Student: The target is a bacterial phosphonate-transporting ATPase.

Target sequence: MFKVENVSLLYDLDKEDKTHALTHINLEIKEGQFYGILGPSGSGKSSLLYLLSGIQKPTSGKVYYKGAVLSEMEEEALAAIRLKEFGFVFQKHFLIPYMDVLHNTLVPLNSKKPDDVEKAKNLLERLGLERELKKKPYELSGGQCQRVAVARALINEPKVLFADEITASLDHKAASSVMELLEEIKAQTTILFVTHDETKIAMADEMIYLREGQLGGDKDED

Starting minibinder: MFEEDFDYLFELMEKLKKKNKEAYEFLKKKIKRVLKKGDEDGSFRTFYAVLQLIMIMFSKVFPDF

Predicted structure:
């Protein structure tokens, strides 16, 4: 699905120090697997996600998505891939404040079709939100907002889910609900799950360790 | 897409600009490309494409967010 071929990344989005840089990354991401991405703060975990999302071009090397080199694509084509094939969930939920739960979930589809509405309702029910459909973000807990963001990221049935620290602020029950859903969909959706908590990814098929912008002490045990 | 939609995106972009002007300028260029292609579409797809870009950049710039 992804191939990262000898990629390095230096200083390009902010004036951050080397903690956001990547050095000589070689990596393959296979379809239909749950990848846990681990490392200390500043290890390059988020930079790896930005690279795979196509927002960030490498300083050197190439990132392939389904055989296409991302850095050779036009921004409009990258945006189309992100809309159609990618889902994004970050620790901040970015729910649209004037839309209710149901409408927030449906945003990626831009659809009022009964089938799409029912799909959104079913997904929200799986996340324990069936009673919240008409509520707006300010009427929800932070954990409820996060689960709506998960539903929104999944409504278009993405091929890749980018999840960055999405359970960090959730209580155990809410986090378990999210992780159970991710486990159920991983055969159809490749999951890239960034966390600092190894216990959250015990179910991962593969582990990617990052430290100071390099893969896992250079001898990951995959 | 309503004017309130633009207000939300604009507010987020202003927060980004105050935190990291270089990241703001970088993202602004990408947003202009996305909007130019989908200008007559004016659709939620264009709006959400822009929101995705903002979400990705915010997670990098605001680690405490």
């Amino acid at each position: 699905m992804f191939k990262v071929e000898n990629v390095s990344l230096l200083y390009d989005l902010d004036k951050e120090d080397k903690t956001h840089a990547l050095t000589h990354i070689n990596l393959e991401i296979k379809e239909g697997q749950f990848y846990g991405i681990l490392g200390p703060s500043g290890s390059g975990k988020s930079s790896l996600l930005y690279l795979l999302s196509g927002i960030q071009k490498p300083t050197s090397g190439k990132v392939y998505y389904k055989g296409a080199v991302l850095s050779e694509m036009e921004e409009e084509a990258l945006a189309a891939i992100r809309l159609k094939e990618f889902g994004f969930v970050f620790q901040k939920h970015f729910l649209i404040p004037y839309m209710d739960v149901l409408h927030n979930t449906l945003v990626p589809l831009n659809s009022k079709k009964p089938d799409d509405v029912e799909k959104a309702k079913n997904l929200l029910e799986r996340l324990g939100l069936e009673r919240e459909l008409k509520k707006k973000p300010y009427e929800l807990s932070g954990g409820q907002c996060q689960r709506v963001a998960v539903a929104r990221a999944l409504i278009n049935e993405p091929k890749v889910l980018f999840a960055d620290e999405i359970t960090a602020s959730l209580d155990h029950k809410a986090a378990s609900s999210v992780m159970e859903l991710l486990e159920e969909i991983k055969a159809q959706t490749t999951i890239l799950f960034v966390t600092h908590d190894e216990t959250k990814i015990a179910m991962a098929d593969e582990m990617i360790y990052l430290r100071e912008g390099q893969l896992g002490g250079d001898k990951d045990e995959d | 897409m309503f004017e309130e939609d633009f207000d939300y995106l604009f507010e987020l972009m202003e927060k980004l600009k105050k935190k990291n002007k270089e990241a703001y300028e970088f993202l602004k260029k990408k947003i202009k490309r996305v909007l130019k292609k989908g200008d007559e579409d004016g659709s939620f797809r264009t709006f959400y494409a822009v929101l995705q870009l903002i979400m990705i950049m915010f997670s990098k710039v605001f680690p405490d967010f």

Tutor: Every structure and every effect on binding here comes from computed models of the complex, not from measurement.

Student: The first mutant changes the binder from A to K at position 23 and K to E at position 30. What happens?

Tutor: Computed binding goes down sharply, so the starting design remains the incumbent. Both positions lie in helix 2. Binder K30 forms a salt bridge with target E75 and a hydrogen bond to the backbone of target I55. Glutamate loses both and puts a negative charge beside E75. That probably matters more than position 23, which only grazes the target either way.

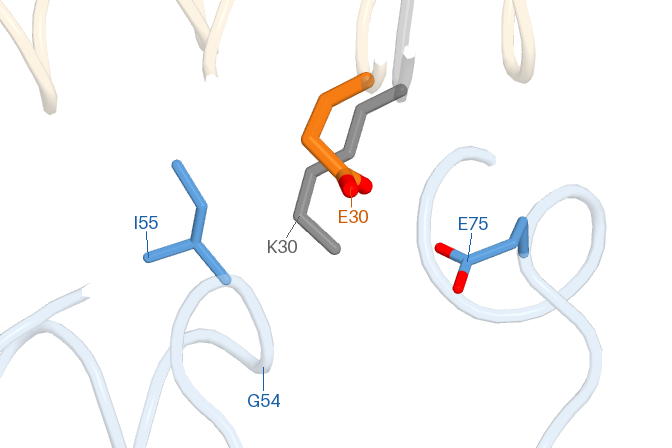
K to E at position 30, with the old side chain gray, the new one orange, and target G54, I55 and E75 blue. The close-ups each come from a single predicted structure, whose polar contacts are dashed; the text goes by what most predictions agree on, which may be fewer bonds.

Student: What about Y to F at position 48 with M to L at position 57?

Tutor: It is a large predicted loss. In helix 3, F48 lacks tyrosine's hydroxyl but still rests against target L83, V107, P108 and R152. L57 keeps methionine's contact with target L13 and adds target Y50. These contacts don't explain the loss.

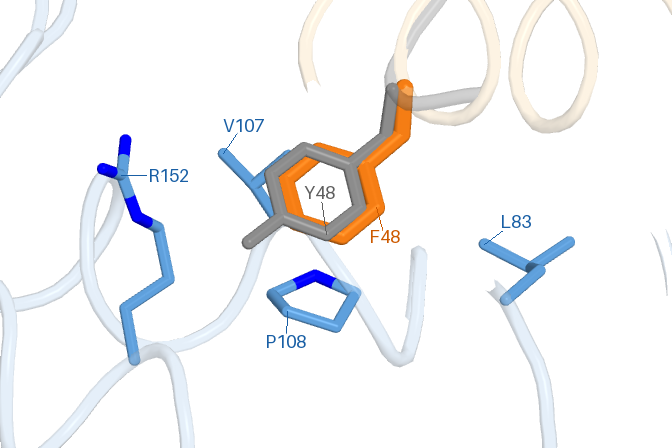
Y to F at position 48, among target L83, V107, P108 and R152.

Student: And E to A at position 22 with Q to E at position 52?

Tutor: Predicted binding is reduced. Position 22, in helix 2, hardly reaches the target. Position 52, in helix 3, stays against target R82 and F88, while its hydrogen bond shifts from the backbone of R82 to that of L83. A neutral amide may suit this spot better than a charge, though neither mutation is tested alone.

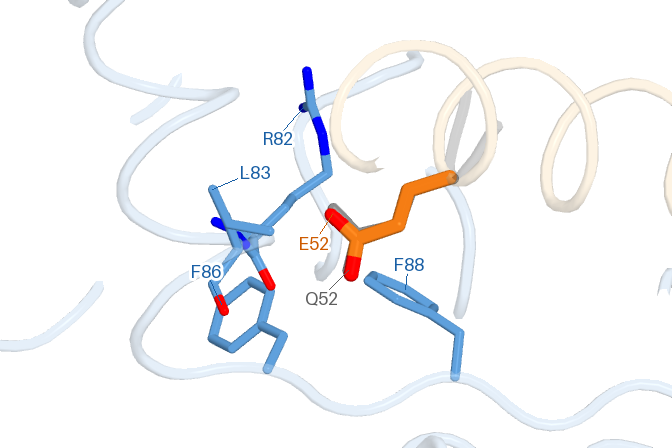
Q to E at position 52, near target R82, L83, F86 and F88.

Student: How does E to D at position 4 with R to I at position 33 fare?

Tutor: Predicted binding is essentially unchanged. Loop position 4 trades packing against target Y98 for a backbone hydrogen bond to it. In helix 2, I33 still touches target E75 and E76 but loses arginine's salt bridges to E74 and E76. A new bridge from binder E22 to target K15 may compensate.

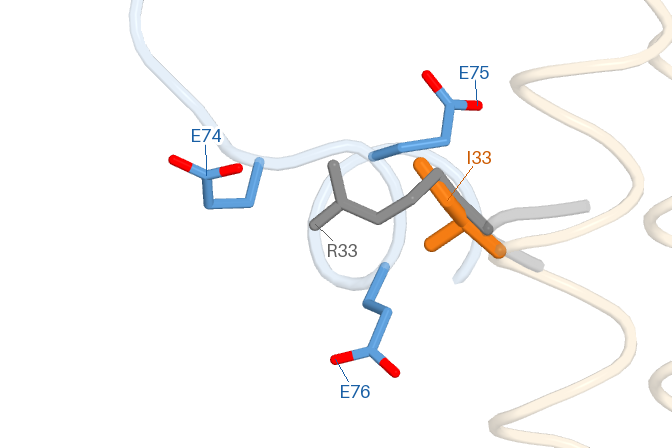
R to I at position 33, beside target E74, E75 and E76.

Student: What does R to E at position 45 do?

Tutor: Computed binding stays about level, and the incumbent stands. This loop arginine only brushes target L83 and N110, whereas glutamate settles against L83. The position seems to tolerate either charge.

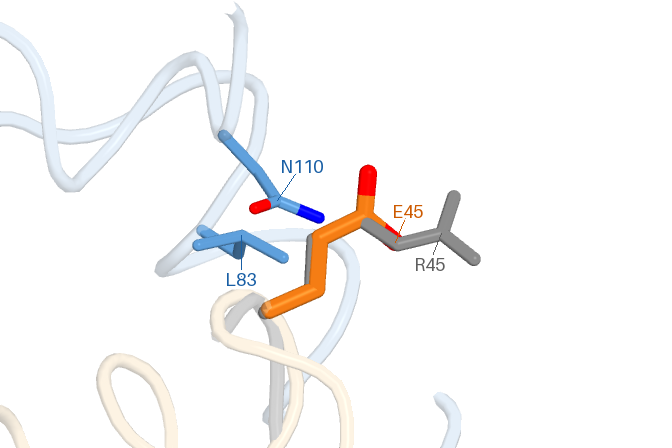
R to E at position 45, near target L83 and N110.

Student: What about I to L at position 56 with S to H at position 59?

Tutor: The modelled interface improves, and this mutant becomes the incumbent. In helix 3, L56 keeps isoleucine's hydrophobic contacts with target I55, F88 and F90, and touches S53 instead of Y50. Like serine, H59 meets target F90 and hydrogen-bonds to Y50, but it also packs against Y50 and D164 and hydrogen-bonds to D164. The polar ring's longer reach plausibly helps, although the two mutations can't be credited separately.

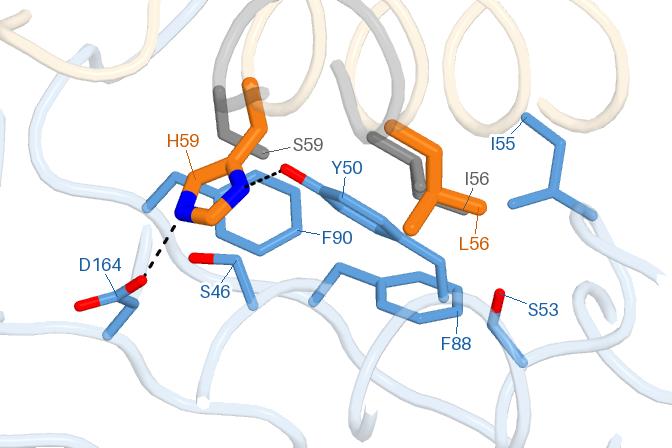
I to L at position 56 and S to H at position 59, with target Y50, I55, F88, F90 and D164.

Student: From there, what does L to M at position 56 give?

Tutor: This mutant is predicted to bind more weakly. Methionine retains target I55, F88 and F90 but exchanges S53 for R82, and binder Q52 loses a hydrogen bond to the backbone of target L83. Branched leucine may fit better than a longer, flexible chain.

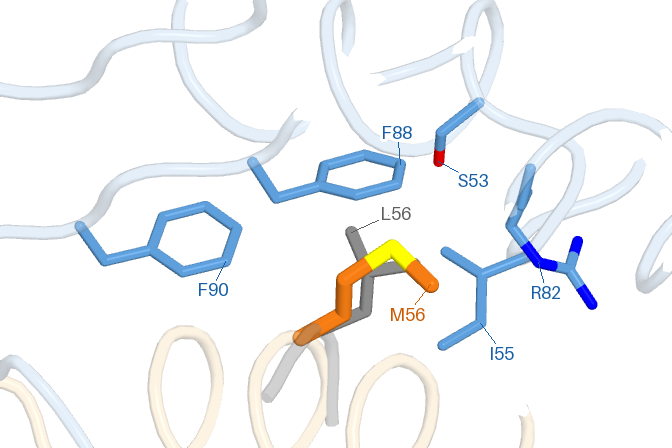
L to M at position 56, among target S53, I55, R82, F88 and F90.

Student: And F to V at position 44 with K to V at position 60?

Tutor: Computed binding goes down. Loop position 44, without a stable contact in the incumbent, now touches target N110. In helix 3, V60 keeps the packing and backbone hydrogen bond with target Y50 but loses lysine's bond to target Q56. Binder H59 also swaps a bond to target Y50 for one to S46. Disturbing this polar network may be the cost.

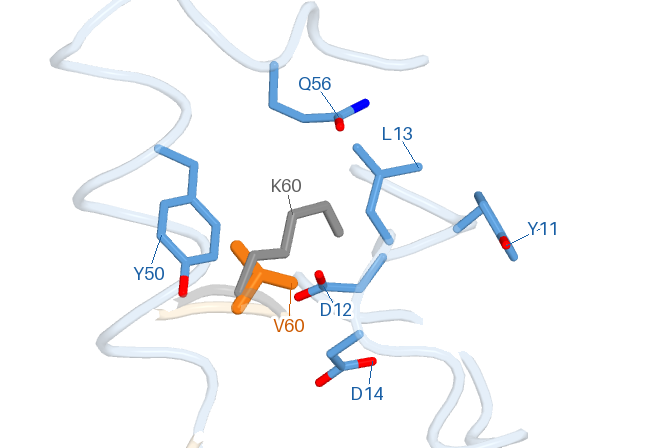
K to V at position 60, with target L13, Y50 and Q56.

Student: How about N to G at position 20 with E to Y at position 22?

Tutor: The result is a predicted loss. Loop position 20 has no lasting target contact before or after, and position 22 gives up only a glancing touch on target L13. The contacts offer no clear reason.

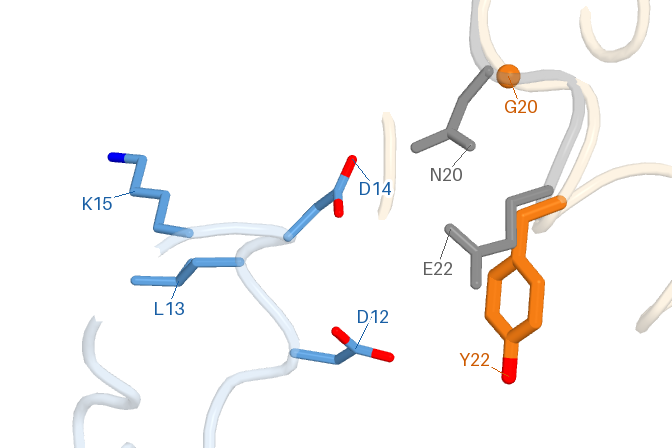
N to G at position 20 and E to Y at position 22, with target D12, L13, D14 and K15.

Student: What happens with E to V at position 4?

Tutor: The modelled interface deteriorates. Binder E4 lies against target Y98 and makes a backbone hydrogen bond with it, while valine scarcely reaches it. Binder F2 gains contacts, but Y8 and F47 lose some. Since aspartate is tolerated in the earlier pair, this loop may prefer a polar or acidic residue.

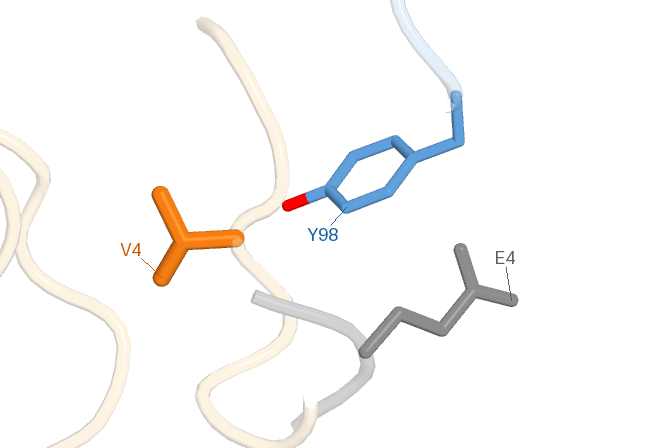
E to V at position 4 near target Y98, with the old binder laid onto the new pose.

Student: And L to N at position 56 with K to F at position 60?

Tutor: Predicted binding is reduced. N56 puts a polar amide against hydrophobic target I55, F88 and F90. F60 touches target Y11, S46, S47 and Y50 but loses the hydrogen bonds to Y50 and Q56, and binder H59 loosens its hold on Y50. Either mutation could be responsible.

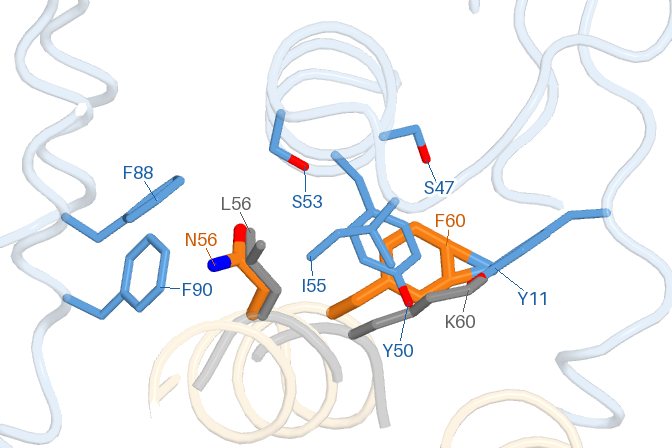
L to N at position 56 and K to F at position 60, with target Y11, Y50, I55, F88 and F90.

Student: What about Y to L at position 8 with K to H at position 30?

Tutor: The modelled interface deteriorates severely. In helix 1, Y8 lies along target L95 through Y98 and hydrogen-bonds to the backbone of L95. Leucine has no hydroxyl and touches only I96 and P97. H30 loses the salt bridge to target E75 and the contact with target I55. Both losses plausibly contribute.

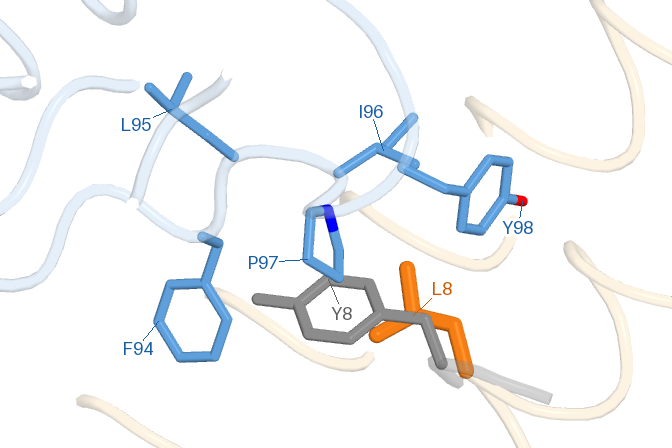
Y to L at position 8, along target F94 through Y98.

Student: What does L to E at position 56 do?

Tutor: Computed binding falls steeply, and the mutant can't be placed reliably on the target, so its contacts are unknown. Leucine sits among target I55, F88 and F90, where burying a charge would probably be costly.

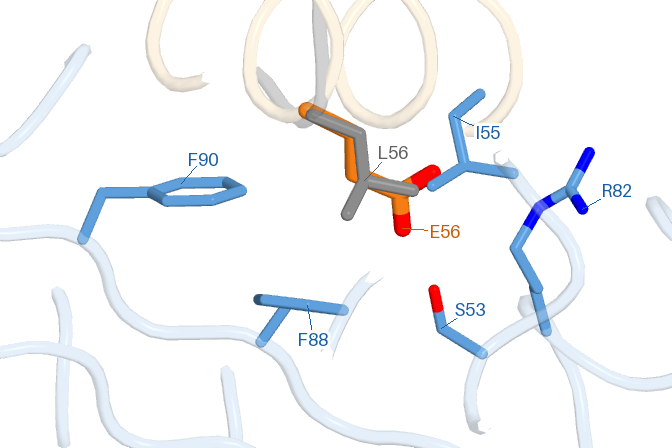
L to E at position 56, with target S53, I55, R82, F88 and F90.

Student: And Y to F at position 48 with F to L at position 65?

Tutor: That pair is predicted to bind more weakly. F48 again keeps tyrosine's neighbours, while the binder's terminal residue leaves target K92 and merely grazes Q91. Both mutants carrying F48 lose ground, which suggests that the hydroxyl matters, but each includes another mutation.

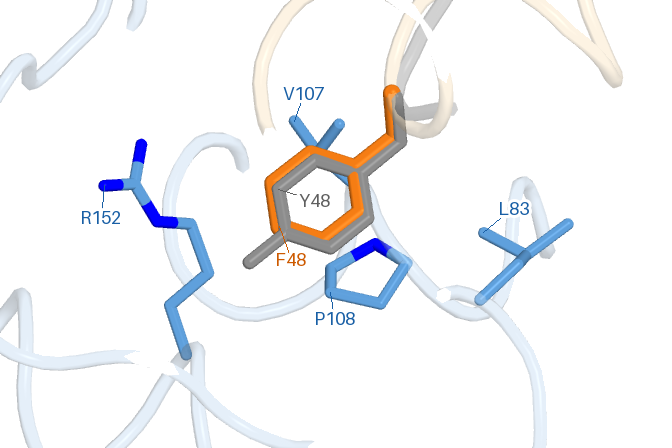
Y to F at position 48, beside target L83, V107, P108 and R152.

Student: How does F to Y at position 65 fare?

Tutor: Predicted binding is about the same, so the incumbent stays. Tyrosine keeps the contact with target K92 and adds target F94. Either aromatic ring seems acceptable.

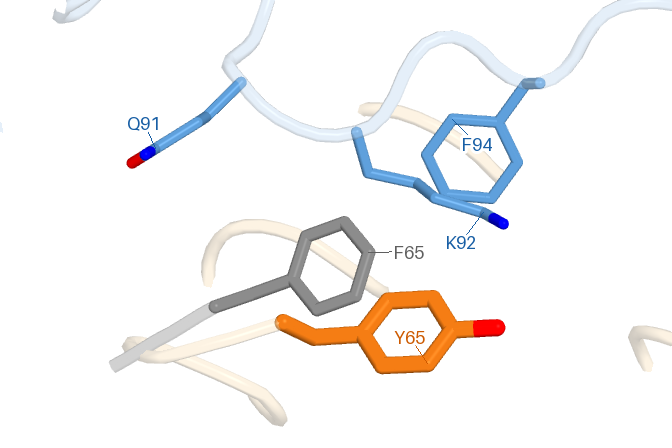
F to Y at position 65, near target Q91, K92 and F94.

Student: What about F to L at position 58?

Tutor: It brings a predicted gain and becomes the incumbent. Both side chains rest against target F94 from helix 3. Elsewhere, binder F2 picks up target H103, binder L12 leaves F94, and binder E4 loses its backbone hydrogen bond to target Y98. The smaller leucine may fit more easily, but the contacts don't settle why.

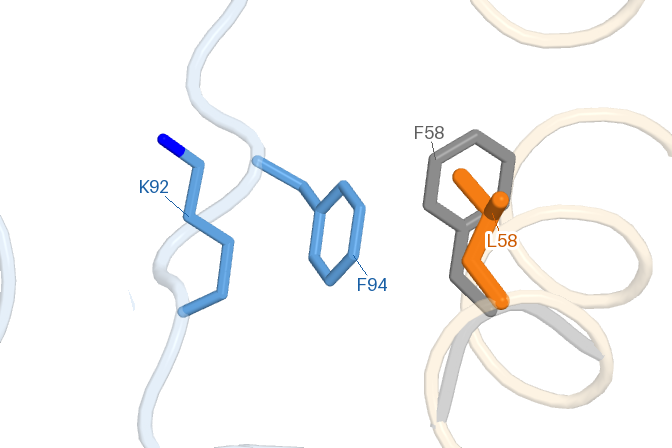
F to L at position 58, beside target K92 and F94.

Student: Which design is best overall?

Tutor: This incumbent, which is predicted to bind much more tightly than the start and has a confidently modelled interface. It carries I to L at position 56, F to L at position 58 and S to H at position 59.

Final sequence: MFEEDFDYLFELMEKLKKKNKEAYEFLKKKIKRVLKKGDEDGSFRTFYAVLQLIMLMLHKVFPDF

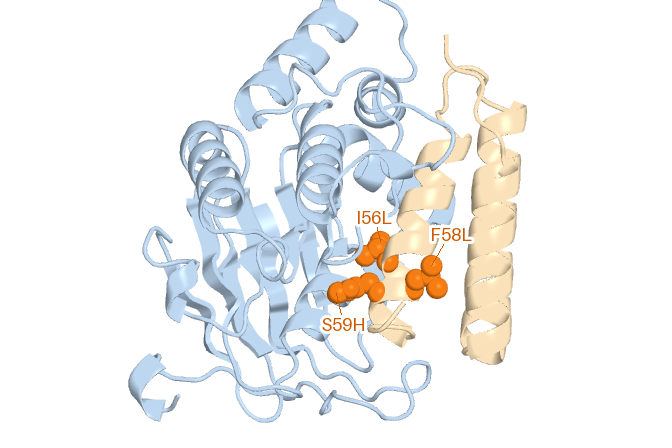
The final complex, with the target pale blue, the binder pale orange and the side chains that differ from the start as orange spheres.

Student: So what does this target want from a binder?

Tutor: The predictions favor a hydrophobic face on helix 3, with binder M55, L56 and L58 covering target I55, F88, F90 and F94. Leucine does better than methionine at 56 and better than phenylalanine at 58. Binder Y48 extends the packing to target L83, V107, P108 and R152.

Around that face, they favor side chains that make specific polar contacts: binder H59 with target D164, binder Q52 with the backbone of target R82 and L83, binder Y8 with the backbone of target L95, and a positive K30 opposite target E75. Positions 33 and 45 look more tolerant, and 65 accepts phenylalanine or tyrosine.

They argue against glutamate at 56 and valine at 4. On the less certain evidence of paired mutations, they also discourage asparagine at 56 and replacing binder Y8, K30, Y48, Q52 or K60.